Target, a DUF3800 domain-containing protein from Chloroflexota: MPITFTFAGDESGDVSFNFGKGASRYYVMAVIATTEPQKLRQTLAEARQESGLPDTDEFSFHSMSSTAIRQRVFLALRRADFEAWALVVDKTSLIEPFHVMKKLGFYLFFVTELLQAIPAEQREKATLILDEFGGEPNLPLEFRRYMKRRNIPRHFSRVLTKRSKSEPLIQVADLVAGSVLRRDAHRDSEAFDMIKTKFRAVLEYHP

Starting minibinder: MKIETLIVKDPDKAKILFEQLTEDGKDPYIVIKDLKNYKIFVSKDGKKTTILELKGGKLIVTVIKH

All structures and binding outcomes below are computed predictions, not measurements.

## Step 1: V63→E

For binder replacement V63→E, predicted binding is down. V63, on strand 5, rests against target E96 and P97, whereas the variant cannot be placed reliably. Glutamate plausibly spoils a nonpolar contact and repels target E96. The starting design remains the incumbent.

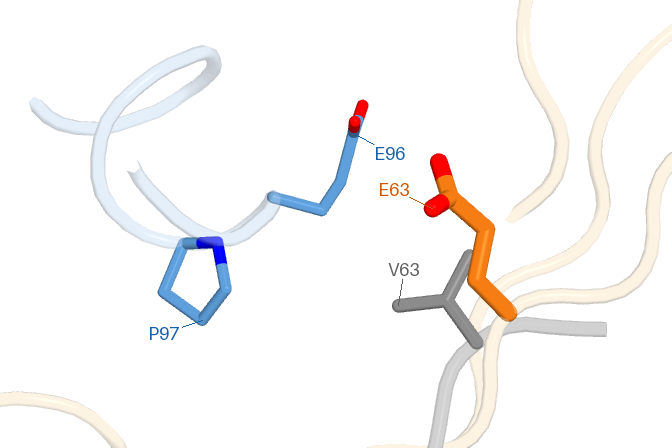
V63→E, with the old side chain in gray, the new one in orange, and target E96 and P97 in blue. Each close-up shows one of several predicted models, with close polar atoms joined by dashes; the text follows the consensus of the predictions, so the two can differ.

## Step 2: P28→N

Introduced into the binder, P28→N gives a greatly improved predicted affinity and is carried forward. Both residues contact target V100 from the end of helix 1. Elsewhere, binder D12 gains a hydrogen bond to target N151, and binder D27 a salt bridge to target K102. Removing proline's backbone constraint may let the helix settle better.

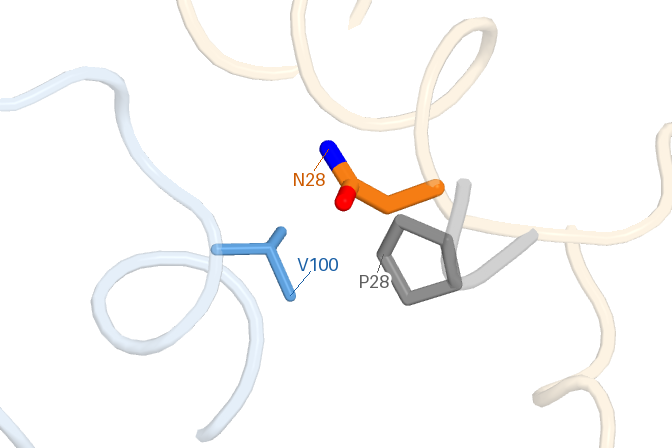
P28→N beside target V100.

## Step 3: L21→F

In silico, the L21→F variant's affinity declines relative to the incumbent. On helix 1, leucine contacts target P97, while the larger ring also reaches target E96 and V100. Binder I16, L17 and E23 gain contacts, but binder E4, L6 and D12 lose theirs with target I95, P207 and R150, respectively. The ring may fit only at the expense of other regions, and leucine stays.

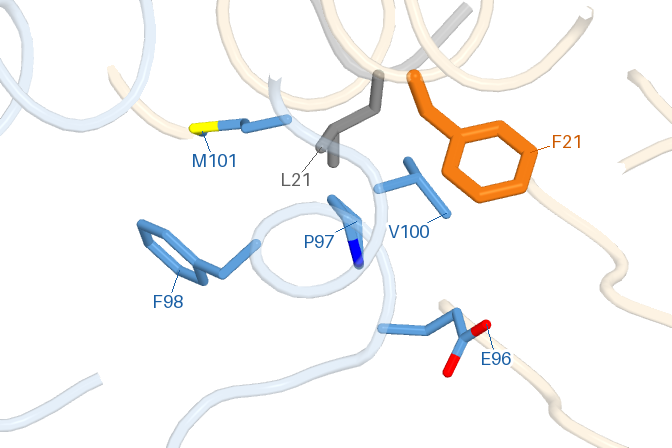
L21→F among target E96, P97, F98, V100 and M101.

## Step 4: L21→Y

The prediction for L21→Y is that binding is down. Tyrosine likewise extends the contact from target P97 to E96 and V100, with the same losses at binder E4, L6 and D12. The shared pattern implicates ring bulk in this background more than the hydroxyl. The incumbent stands.

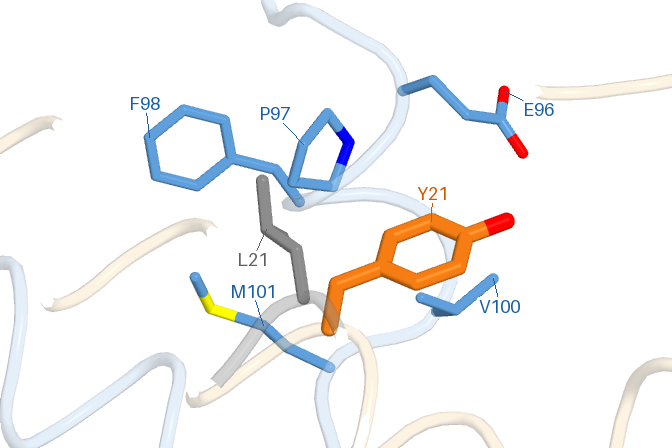
L21→Y among target E96, P97, F98, V100 and M101.

## Step 5: Y29→V

With Y29→V, modelled affinity is severely compromised. Y29, in the loop after helix 1, lies against target V100, and the variant yields no dependable bound structure. Valine may be too short to maintain that contact or support the loop, so tyrosine is kept.

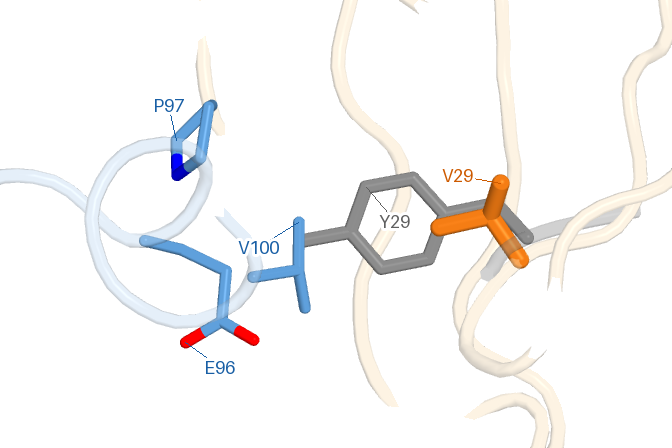
Y29→V laid onto the earlier design's pose, near target E96, P97 and V100.

## Step 6: E19→T and Q20→K

The computed affinity of the variant with E19→T and Q20→K falls far below the incumbent's. On helix 1, E19 forms a salt bridge with target R149, while Q20 hydrogen-bonds to target Y146 and the backbone of target G105. The variant's placement is uncertain, but threonine lacks the charge and lysine cannot both donate and accept hydrogen bonds as an amide does. Their effects cannot be separated, and both are dropped.

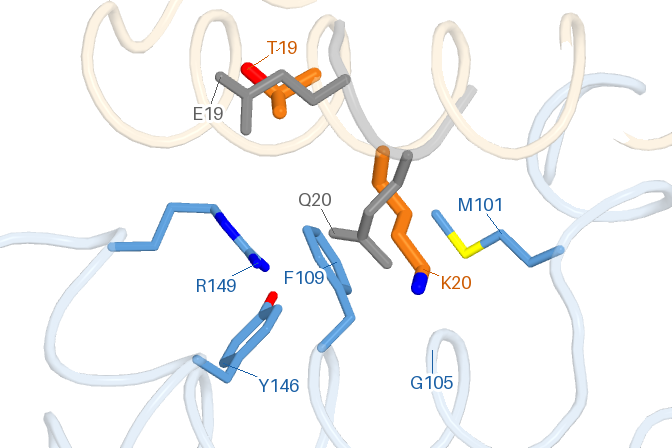
E19→T and Q20→K with target M101, G105, F109, Y146 and R149.

## Step 7: D24→G

For D24→G, predicted binding is up. The helix 1 aspartate contacts target M101 and holds target K102 through a salt bridge and a backbone hydrogen bond, whereas glycine only grazes target V100. However, binder Q20 now meets target M101, and binder E23 meets target K102. Removing the side chain may let the helix sit closer. This variant becomes the incumbent.

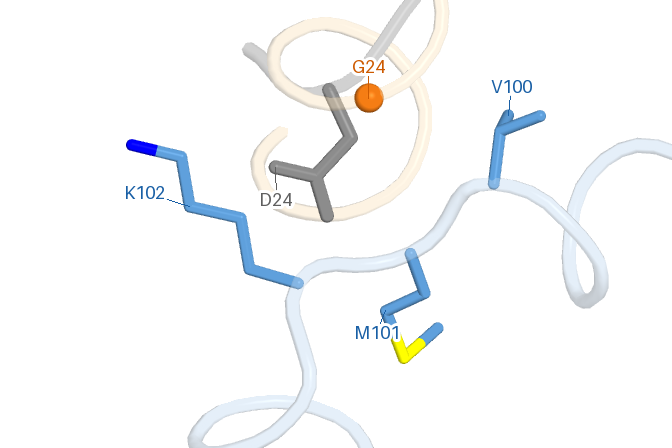
D24→G near target V100, M101 and K102.

## Step 8: N28→H

Placed in the binder, N28→H leaves expected affinity conserved. Histidine contacts target V100 as asparagine does, suggesting that this helix end tolerates either polar side chain. Asparagine is retained.

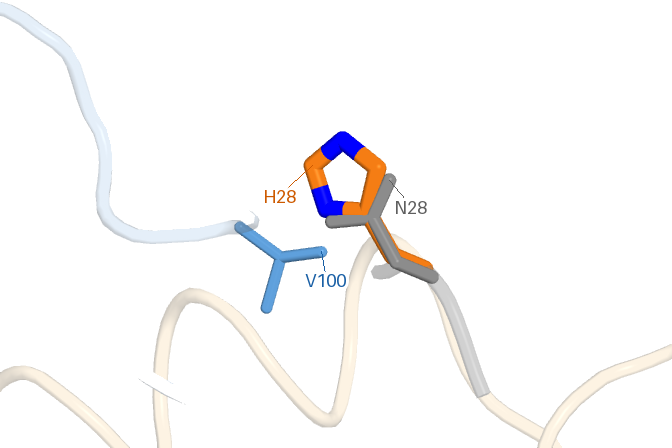
N28→H beside target V100.

## Step 9: L21→F

In silico, the L21→F variant's affinity improves over the incumbent, and phenylalanine is adopted. The ring keeps leucine's contacts with target P97 and M101 and adds target F98. Binder Y29 gains a hydrogen bond to target E96, and binder V63 shifts from target P97 to E96. Only D24→G distinguishes this background from that of step 3, so glycine probably makes room for the ring to settle into the nonpolar patch.

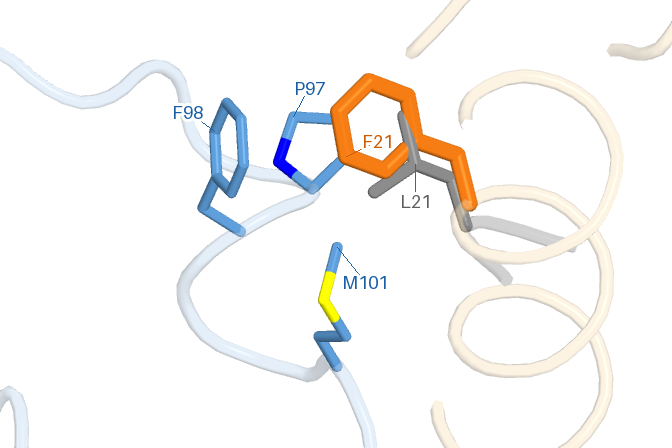
L21→F with target P97, F98 and M101.

## Step 10: T5→I and D12→Y

For T5→I with D12→Y, predicted binding is flat. Either residue at position 5, on strand 1, only brushes target I95. On helix 1, tyrosine keeps aspartate's contact with target N151 and adds target R150, which binder K13 also now contacts. The added packing brings no evident net benefit, and neither replacement is kept.

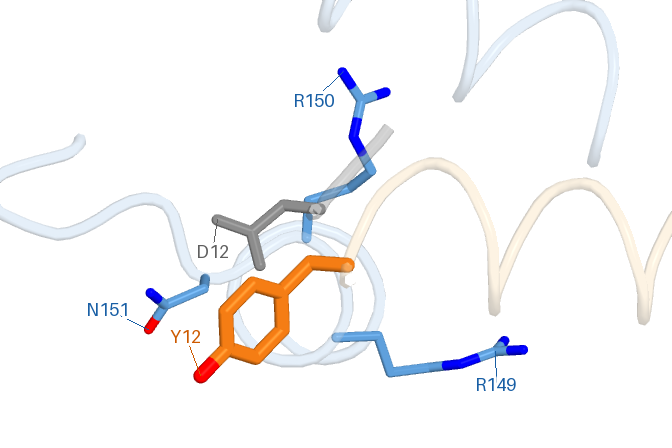
D12→Y near target R149, R150 and N151.

## Step 11: L17→V and T50→H

Together, L17→V and T50→H give a badly compromised predicted affinity. On helix 1, L17 lies against target F98 and F109, and valine adds target P97 and M101. On strand 4, T50 skims target E96 and P97, while histidine presses against that glutamate. Binder E4 and V61 lose target I95, and binder L6 loses target P207, suggesting that the sheet is displaced. Either replacement could be responsible, and both are discarded.

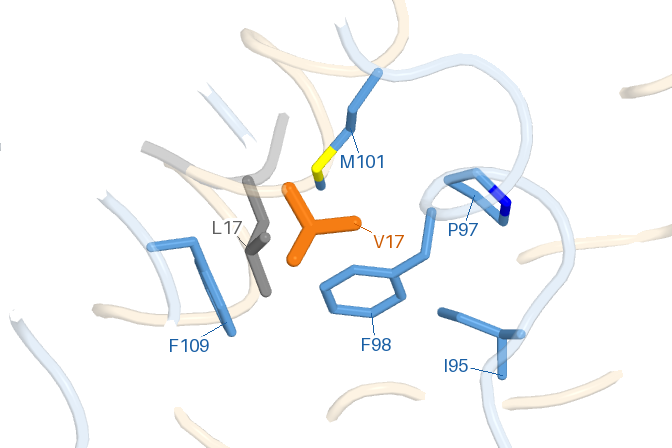
L17→V among target I95, P97, F98, M101 and F109.

## Step 12: E23→P and L52→R

Computed affinity drops steeply from the incumbent's with E23→P and L52→R. E23, on helix 1, forms a salt bridge with target K102, and L52, on strand 4, lightly touches target P97. No reliable complex emerges for the variant. Proline may distort the helix, or arginine may bring charge into nonpolar surroundings. Neither is carried forward.

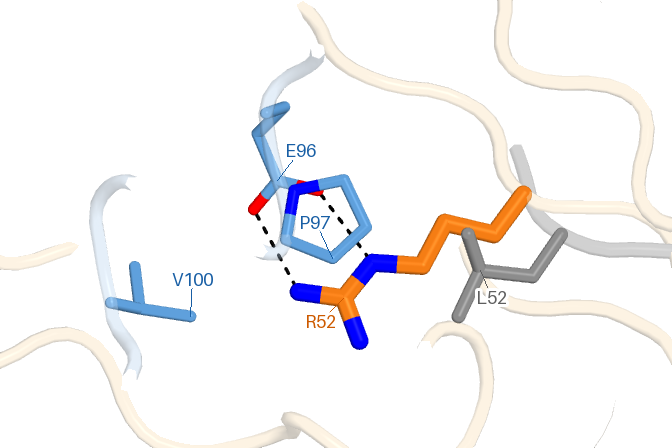
L52→R near target E96, P97 and V100.

## Step 13: D27→E

The prediction for D27→E is that binding is flat. Late in helix 1, aspartate scarcely reaches target K102 in the incumbent, while the longer glutamate forms a salt bridge with it. Competition from water may leave that pairing worth little. Aspartate stays.

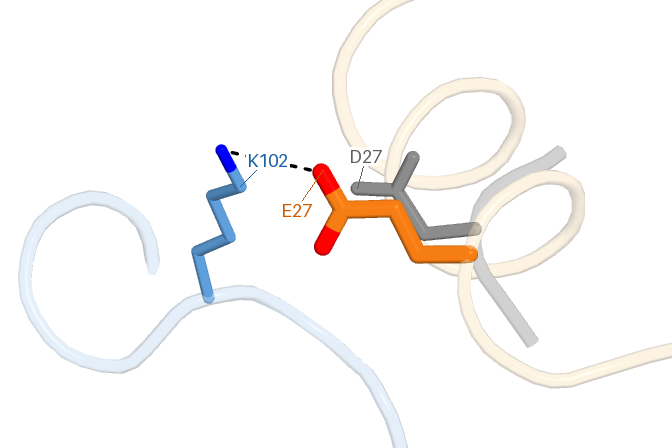
D27→E beside target K102.

## Step 14: I16→W

Introduced into helix 1, I16→W gives a severely compromised modelled affinity. Isoleucine fits against target Y146, R149 and R150, and tryptophan also reaches target M101, G105 and F109. However, the binder shifts, and its E4, L6 and L17 lose target I95, P207 and F109, respectively. The indole appears too large for the site, and isoleucine is retained.

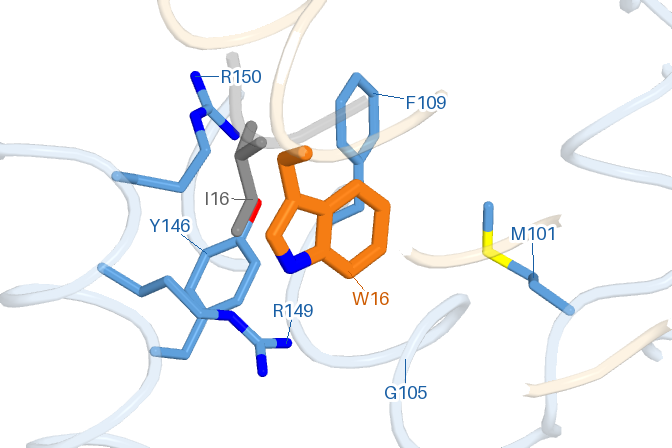
I16→W among target M101, G105, F109, Y146, R149 and R150.

## Step 15: G25→L and T50→V

In silico, the variant with G25→L and T50→V improves in affinity over the incumbent, and both are kept. On helix 1, glycine hardly meets target V100, whereas leucine lies against target P97 and V100. Position 50 remains marginal, with valine just reaching target P97. Binder E4 loses target I95, and binder Y29 loses target E96 and V100. The new nonpolar packing may outweigh these losses, although neither replacement is tested alone.

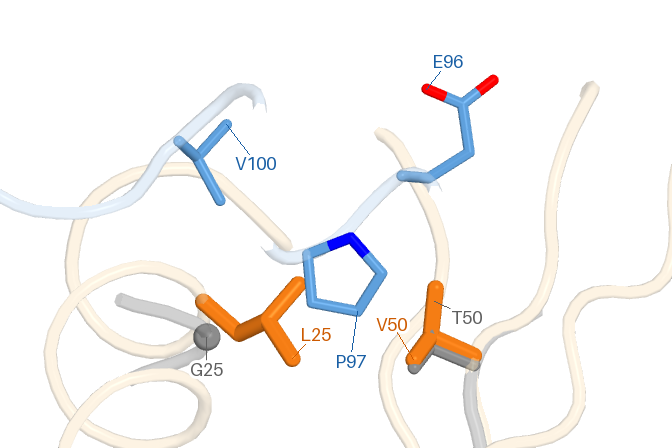
G25→L and T50→V with target E96, P97 and V100.

## Step 16: G24→L

For G24→L, predicted binding is sharply down. Glycine makes only glancing contact with target V100, and the variant has no trustworthy bound arrangement. Since aspartate also fares worse than glycine, this part of helix 1 probably has little room for a side chain. Glycine stays.

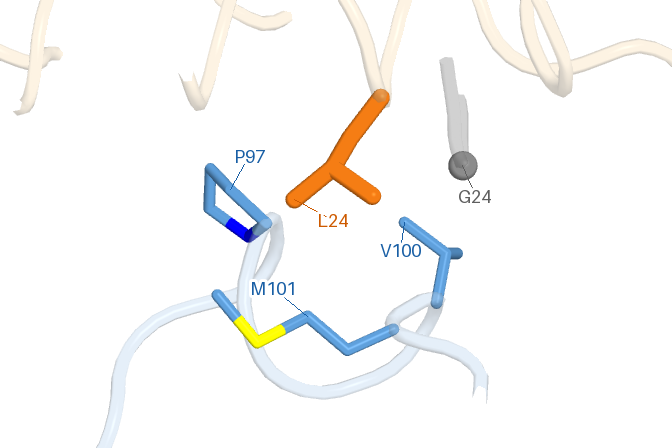
G24→L near target P97, V100 and M101.

## Final design and target preferences

The best design carries P28→N, D24→G, L21→F, G25→L and T50→V. It is predicted to bind far better than the starting design, with a confidently modelled interface.

Final sequence: MKIETLIVKDPDKAKILFEQFTEGLKDNYIVIKDLKNYKIFVSKDGKKTVILELKGGKLIVTVIKH

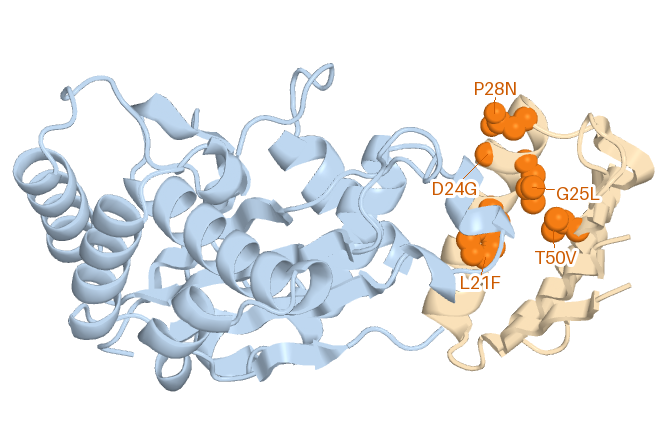
The final complex, with the target in pale blue, the binder in pale orange, and side chains that differ from the start as orange spheres.

The predictions favor a binder that covers the target's nonpolar P97, F98, V100, M101 and F109 with helix 1. Binder L17, F21 and L25 supply this packing, with F21 favored only alongside G24. Binder I16 provides a medium-sized aliphatic side chain against target Y146, R149 and R150, while binder L6, V61 and V63 add nonpolar contacts around target I95. At binder position 28, asparagine or histidine is preferred to proline.

Polar contacts border this core, although their separate contributions are largely untested. The amide of binder Q20 hydrogen-bonds to target G105 and Y146. Binder K13 pairs with target E113, binder E19 with target R149, binder D27 with target K102, and binder K48 and K65 with target E96.

On the binder, the predictions disfavor tryptophan at 16, aspartate or leucine at 24, valine at 29 and glutamate at 63, as well as the pairs E19→T with Q20→K, L17→V with T50→H, and E23→P with L52→R. They favor added bulk only where it appears to fit without unseating the rest of the interface.